The binder, a nanobody, covers a mostly helical surface of the terminase small subunit, made up of a stretch near the N-terminus and part of a later helix.

Target sequence: MSLTVKQEIFVQRLIEGYSQREAYKFAYDCDNMKDETIDTRASRLLKECKVSARYEELKNELKQKMFYTVEKANEDLEWIKNKAKEDIEYRGIKQANATTYLGAVKQQIDLNGITIKEAKEDIDNVIKFEIVGAKNE

Starting nanobody: QVQLVESGGGLVQAGDSLRLSCAASGRTDDIYVMGWFRQAPGKERERVASILWKGDDTDYADSVKGRFTISRDNAKRTLYLQMNTLKPEDTAVYYCAAEAFLSKDYWGQGTQVTVSS

This is the structural model for those sequences.
Amino acid sequence: MSLTVKQEIFVQRLIEGYSQREAYKFAYDCDNMKDETIDTRASRLLKECKVSARYEELKNELKQKMFYTVEKANEDLEWIKNKAKEDIEYRGIKQANATTYLGAVKQQIDLNGITIKEAKEDIDNVIKFEIVGAKNE
Amino acid sequence: QVQLVESGGGLVQAGDSLRLSCAASGRTDDIYVMGWFRQAPGKERERVASILWKGDDTDYADSVKGRFTISRDNAKRTLYLQMNTLKPEDTAVYYCAAEAFLSKDYWGQGTQVTVSS
Repeated sequence: MSLTVKQEIFVQRLIEGYSQREAYKFAYDCDNMKDETIDTRASRLLKECKVSARYEELKNELKQKMFYTVEKANEDLEWIKNKAKEDIEYRGIKQANATTYLGAVKQQIDLNGITIKEAKEDIDNVIKFEIVGAKNE
Repeated sequence: QVQLVESGGGLVQAGDSLRLSCAASGRTDDIYVMGWFRQAPGKERERVASILWKGDDTDYADSVKGRFTISRDNAKRTLYLQMNTLKPEDTAVYYCAAEAFLSKDYWGQGTQVTVSS
């Protein structure tokens, strides 16, 4: 049921956003291989039953972590929103507690896609951000 | 965070055996592969052996096959390297390393192994 060390490295690099060619190069010695041969071997490797199953498993784990992060952000916003509300109830409306409250509400509206300009790419573009491994720095 | 602490290094003679240990602490549940690397003076760091953390497979550099054995004890969260038939060219600082899901790499501080003739 388990992969080889090299197979595991291959799928992990794919999850990090590397191409099939680059992921294969991380895992296997390709010193005398043409790029086309590497591409063919990488494609065949990914189609092996155990490898494809592991890859799908890791994709689900990645999605859970990203979904959990959005959910955590909502929890944090709700927390600070409620703290500001409590302060308003005790001291009345002040610049600081009103700004905090309204700011948290605005961020929740944006996060949950209530605005007209809904998320076109950010919610499902997990490959695009810091996890992808394609660095712009 | 994961912390890795190596032990078991020292000065030995050619032909001797030595066992290195690496204690892993912290959040180890995302680790998928661990291994040993070494770096001799004036040389680049090289992989010595790797082992799946959740699985059975191991992989060795050609220079150590048949002489070195990587193993683990998950209950103790410890990685081992048994080094048999040591040669002077095995002299290096040996590092324990772990890779975790989503590109987190962890390294120990290293332990010196010196093999005299």

All structures and binding effects here are inferred by computation, not observed. Numbering is sequential along each chain, with no antibody scheme. Substitutions are always in the nanobody, and each mutant is built on and compared with the current lead, initially the starting design.

## Mutant 1

V33F and K54L replace CDR1 and CDR2 residues that graze target Val5 and Ser2, respectively. Do they help or harm binding?

Prediction: They harm it. No reliable pose emerges. Phenylalanine may be too bulky here, but the lost lysine could also matter.

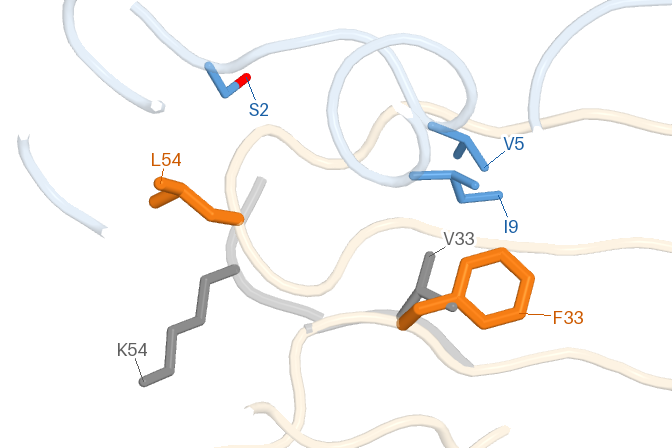
V33F and K54L on the lead's pose near target Ser2, Val5 and Ile9, with old side chains gray, new ones orange and target residues blue. Only one of the repeated predictions is pictured each time, with dashes for its possible hydrogen bonds; a bond that most other predictions lack is treated as absent in the text.

## Mutant 2

L102M changes a CDR3 leucine resting against target Leu62. Is this mutant going to bind worse?

Prediction: No, better, and it becomes the current lead. Met102 touches target Ile15 and Glu16 as well as Leu62, probably because its flexible chain reaches farther. The pose shifts, and nanobody Ser103 loses its packing and hydrogen bonds with Glu16.

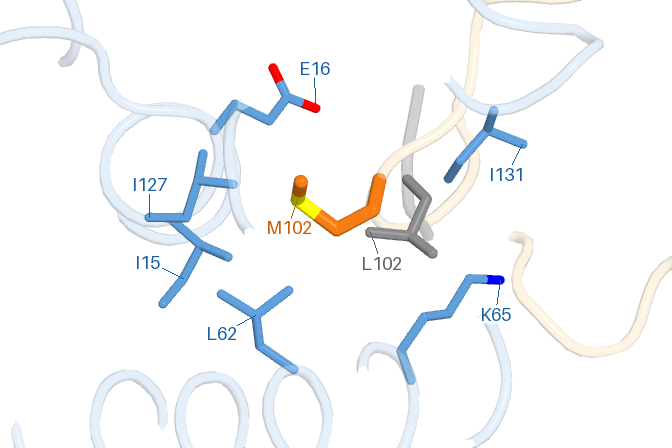
L102M near target Ile15, Glu16 and Leu62.

## Mutant 3

G55R replaces a CDR2 glycine that brushes target Ser2, and S103T a serine now without steady contact. Is binding worse or better?

Prediction: Far worse. The complex is too uncertain to interpret. Glycine may permit a loop shape that arginine disfavors, though neither substitution is isolated.

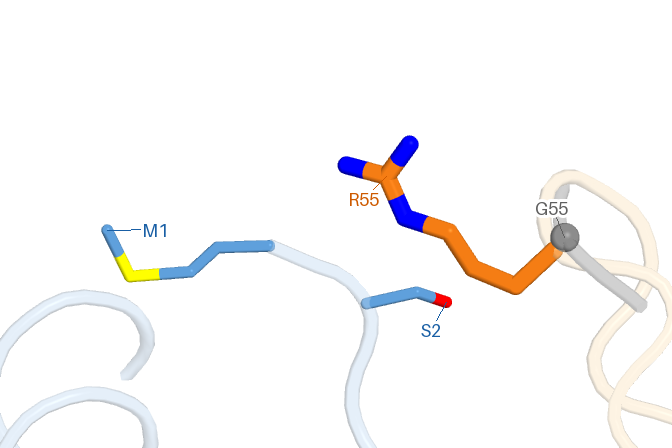
G55R on the lead's pose near target Met1 and Ser2.

## Mutant 4

F101N replaces a CDR3 ring lying against target Ile15, Leu58, Glu61, Leu62 and Lys65, while M102A shortens the side chain meeting Ile15, Glu16 and Leu62. Does the pair help or harm?

Prediction: It harms binding greatly. The mutant finds no convincing placement, probably because two smaller residues leave this hydrophobic patch uncovered.

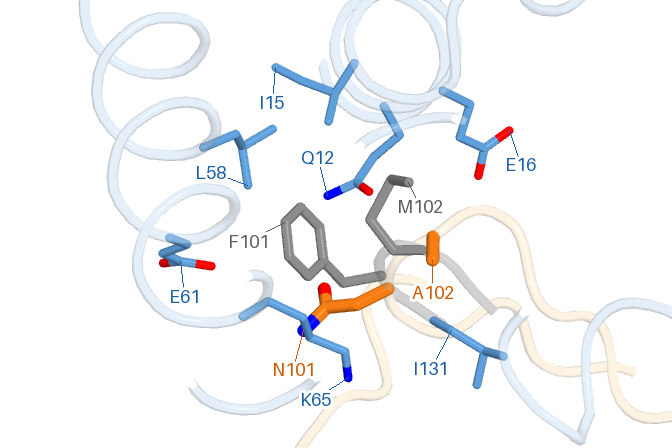
F101N and M102A on the lead's pose near target Ile15, Glu16, Leu58 and Glu61.

## Mutant 5

D57L replaces a CDR2 aspartate that touches target Thr4 and Val5 and hydrogen-bonds to the Val5 backbone. S103A changes a serine lacking steady contact. Will this mutant bind worse?

Prediction: Yes, much worse, with no dependable pose. Val5 lies at the start of a helix, where exposed backbone NH groups often favor a negative charge, which leucine cannot supply.

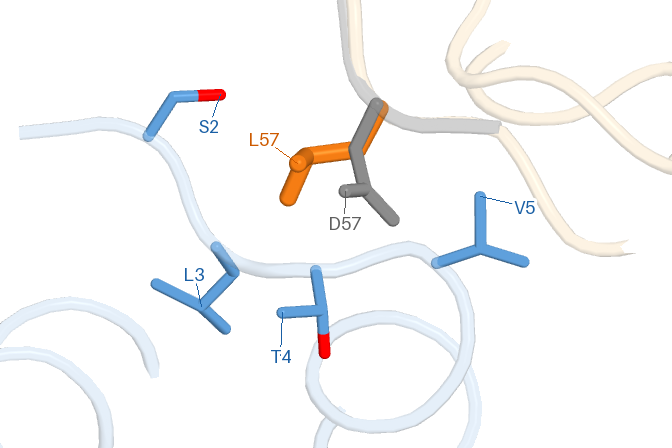
D57L on the lead's pose near target Thr4 and Val5.

## Mutant 6

E99M replaces a CDR3 glutamate salt-bridged to target Arg13, and S103D puts an acid where serine has no stable contact. Is binding worse or better?

Prediction: Far better, making this the current lead. Met99 packs against target Ile9, as nanobody Tyr32 and Val33 now do, and nanobody Asp105 takes over the Arg13 salt bridge. Asp103 only skims target Glu16, and nanobody Phe101 loses touch with Ile15. Burying Ile9 while keeping Arg13 paired plausibly explains the gain, though the substitutions are not separated.

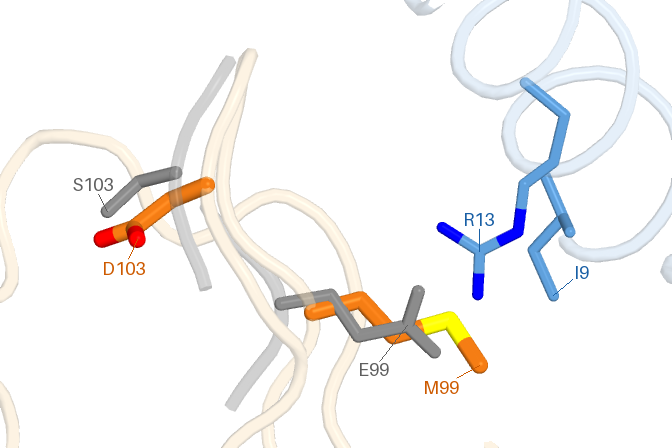
E99M and S103D near target Ile9 and Arg13.

## Mutant 7

I31T alters a CDR1 residue without steady contact, and T58Y a CDR2 residue grazing target Val5. Do they help or harm?

Prediction: Neither, really, so the current lead stays. Thr31 remains out of steady contact and Tyr58 still only grazes Val5, suggesting that both positions are peripheral.

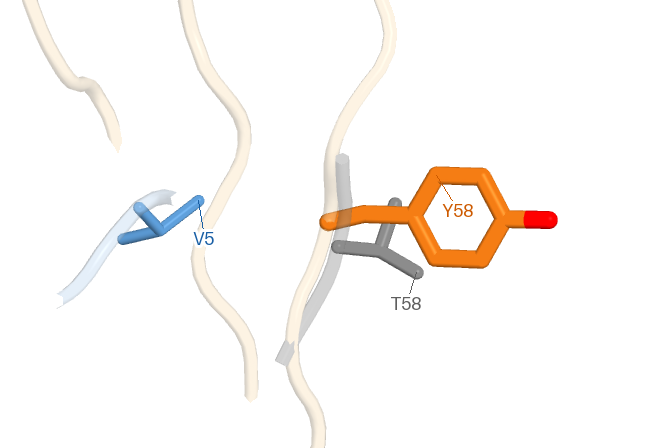
T58Y near target Val5.

## Mutant 8

S50I enlarges a CDR2 serine that brushes target Val5, and D57M replaces the aspartate holding Thr4 and Val5. Is this mutant going to bind worse?

Prediction: Yes, far worse. No trustworthy pose appears. Methionine removes the charge at the helix end, and isoleucine may add crowding.

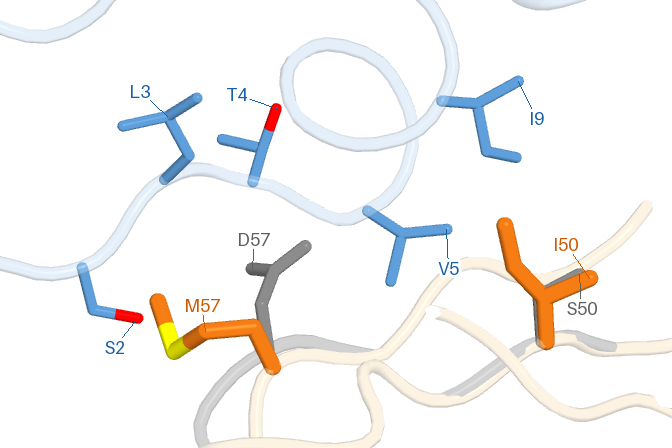
S50I and D57M on the lead's pose near target Thr4, Val5 and Ile9.

## Mutant 9

D57S alone puts a small polar residue in place of the aspartate hydrogen-bonded to target Val5. Is binding worse or better?

Prediction: Much worse, and the placement becomes uncertain. This isolates position 57: a hydroxyl apparently cannot stand in for the carboxylate.

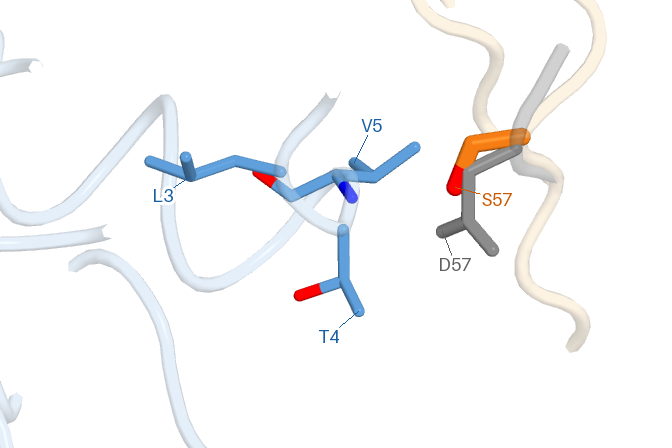
D57S on the lead's pose near target Leu3, Thr4 and Val5.

## Mutant 10

L52I reshapes a CDR2 leucine lying against target Val5 and Glu8. D59G removes a side chain that touches and salt-bridges target Lys6. Does the pair help or harm?

Prediction: It harms binding badly, leaving no reliable complex. Losing the salt bridge is a plausible cause, though isoleucine's branch near the backbone may also fit poorly.

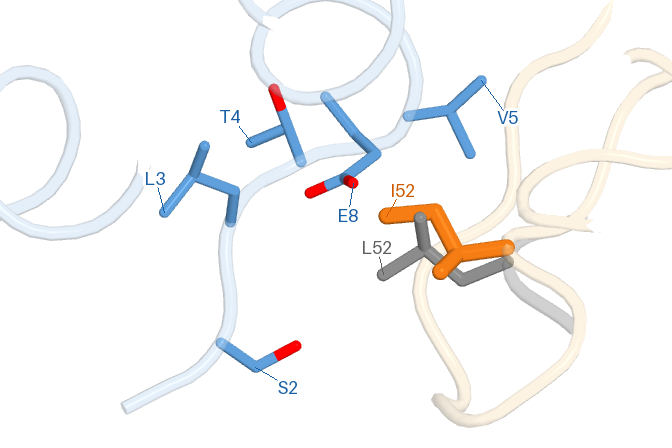
L52I on the lead's pose near target Thr4, Val5 and Glu8.

## Mutant 11

Y32F takes the hydroxyl off a CDR1 ring covering target Glu8, Ile9 and Gln12, and G55R replaces the glycine beside Ser2. Will this mutant bind worse?

Prediction: Yes, far worse. Yet Phe32 keeps those partners, Arg55 packs against Ser2, and nanobody Asp59 adds contact with Val5. The contacts do not explain the drop, although G55R also appears in Mutant 3.

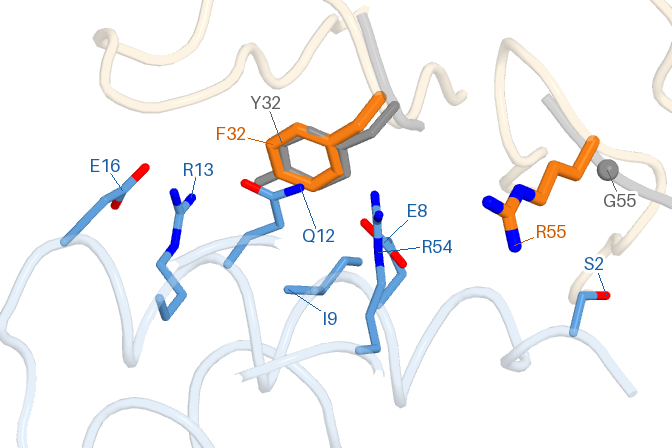
Y32F and G55R near target Ser2, Glu8, Ile9 and Gln12.

## Mutant 12

D57E lengthens the acid touching target Thr4 and Val5, and A100L enlarges a CDR3 alanine that skims Glu16. Is binding worse or better?

Prediction: Neither; it is about unchanged, and the current lead stays. Glu57 keeps Thr4 but loses the packing and hydrogen bond with Val5, which nanobody Asp59 now touches. Leu100 still only skims Glu16. The retained charge may be what counts.

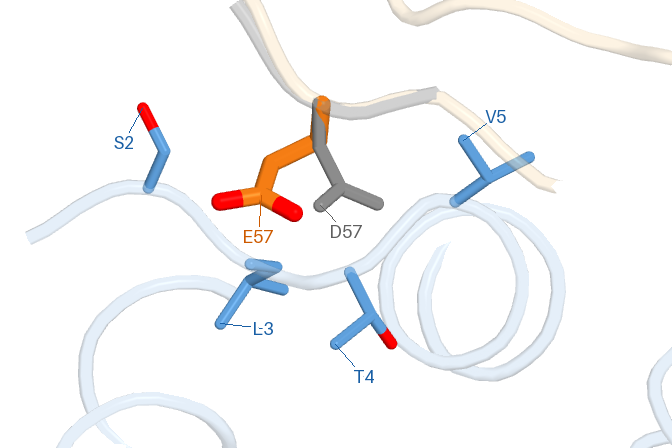
D57E near target Thr4 and Val5, with the old binder laid onto the new pose.

## Mutant 13

D56N and D59Q neutralize two CDR2 acids, one brushing target Ser2 and the other salt-bridged to Lys6. Do they help or harm?

Prediction: They harm binding severely, and the pose is unreliable. As in Mutant 10, Lys6 loses its charged partner, a likely cause, though D56N may contribute.

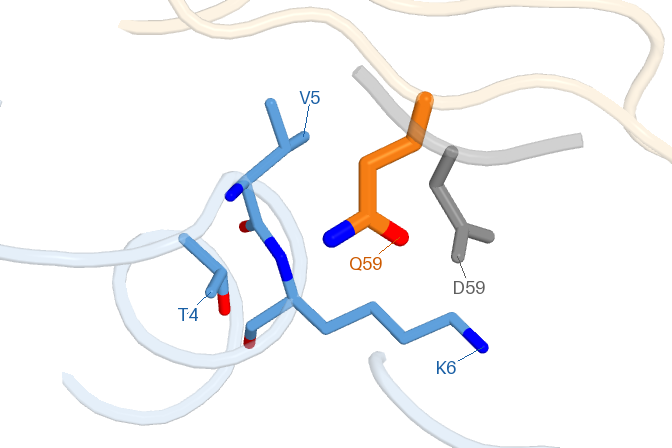
D59Q near target Thr4, Val5 and Lys6.

## Mutant 14

D57E now comes alone, replacing the aspartate that meets target Thr4 and hydrogen-bonds to Val5. Is this mutant going to bind worse?

Prediction: No, about equally, and the current lead is kept. Glu57 again touches only Thr4, while nanobody Asp59 picks up Val5. Set beside D57S, this suggests that negative charge matters more than that particular hydrogen bond.

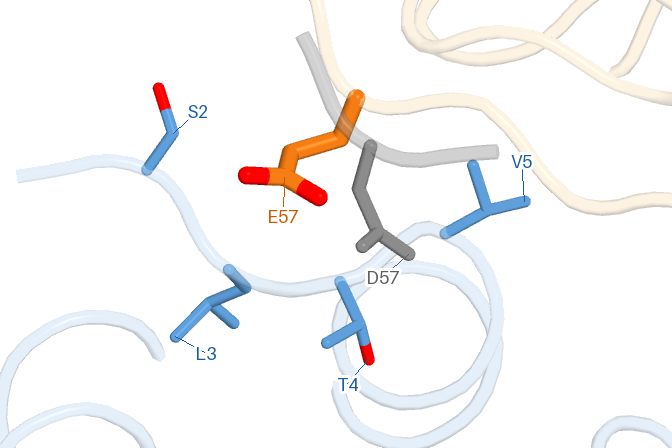
D57E near target Leu3, Thr4 and Val5.

## Mutant 15

L52M changes the leucine against target Val5 and Glu8, and F101I the ring against Leu58, Glu61 and Leu62. Is binding worse or better?

Prediction: Worse. Met52 keeps its partners and adds Thr4, and nanobody Met99 reaches target Phe26, but Ile101 merely grazes Gln12 and Leu58. Losing the ring's broad coverage probably outweighs those gains.

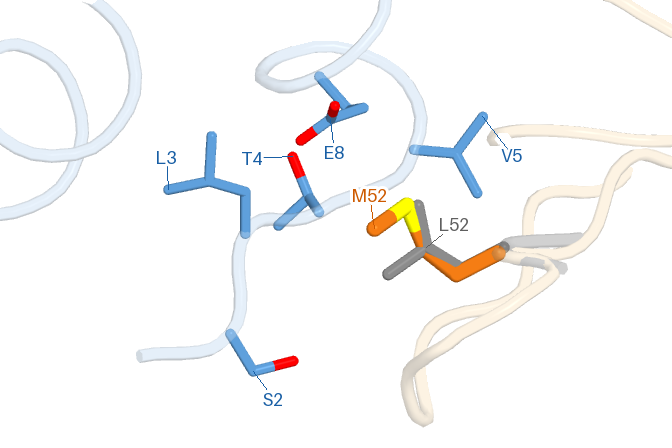
L52M near target Thr4, Val5 and Glu8.

## Mutant 16

G55N replaces the glycine near target Ser2, and D57N turns the acid at Thr4 and Val5 into an amide. Does the pair help or harm?

Prediction: It harms binding greatly, with no credible pose. Asparagine keeps aspartate's shape without its charge, fitting the pattern at position 57, but losing the glycine could also be responsible.

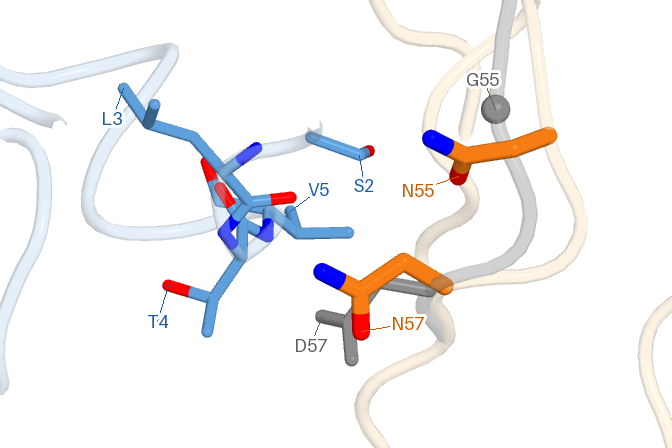
G55N and D57N on the lead's pose near target Ser2, Thr4 and Val5.

## Mutant 17

D29S changes a CDR1 acid without steady contact, and S50A removes the hydroxyl from a serine brushing target Val5. Will this mutant bind worse?

Prediction: No, better, and it becomes the current lead. Neither new residue gains a contact, but nanobody framework Arg47 now hydrogen-bonds to the backbone of target Ala27, and nanobody Asp59 touches Val5. The benefit may be indirect and cannot be assigned to either substitution.

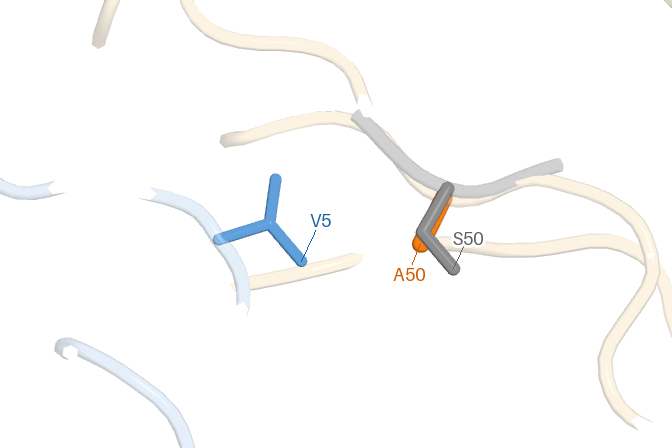
S50A near target Val5.

## What the target wants

Mutant 17 is the best design overall, carrying D29S, S50A, E99M, L102M and S103D. Its modelled interface is confident, and it is predicted to bind far better than the start.

Final nanobody: QVQLVESGGGLVQAGDSLRLSCAASGRTSDIYVMGWFRQAPGKERERVAAILWKGDDTDYADSVKGRFTISRDNAKRTLYLQMNTLKPEDTAVYYCAAMAFMDKDYWGQGTQVTVSS

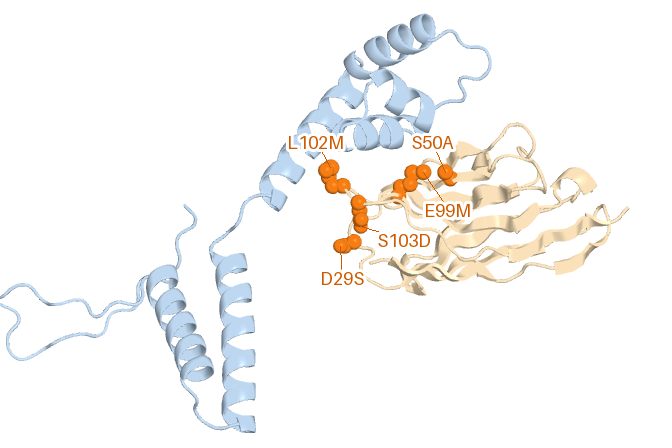
The final complex, with the target pale blue, the nanobody pale orange and side chains that differ from the start as orange spheres.

The predictions favor hydrophobic cover in two areas. Nanobody Tyr32, Val33, Leu52 and Met99 together cover target Val5, Glu8, Ile9 and Gln12. On the other patch, an aromatic ring at nanobody position 101 spans target Leu58, Glu61, Leu62 and Lys65, while methionine at 102 reaches Ile15, Glu16 and Leu62.

They also favor well-placed acids: aspartate or glutamate at nanobody position 57 beside target Thr4 and Val5, and Asp59 paired with target Lys6. Nanobody Asp105 pairs with target Arg13, and Asp30 with Lys65, despite lying near the like-charged Glu61. Nanobody Arg47 adds hydrogen bonds to the backbone of target Phe26 and Ala27.

Above all, the predictions argue against a neutral residue at nanobody position 57. On weaker evidence from paired substitutions, they also discourage neutralizing Asp59, shrinking Phe101, replacing Gly55 or adding bulk at positions 33 and 50.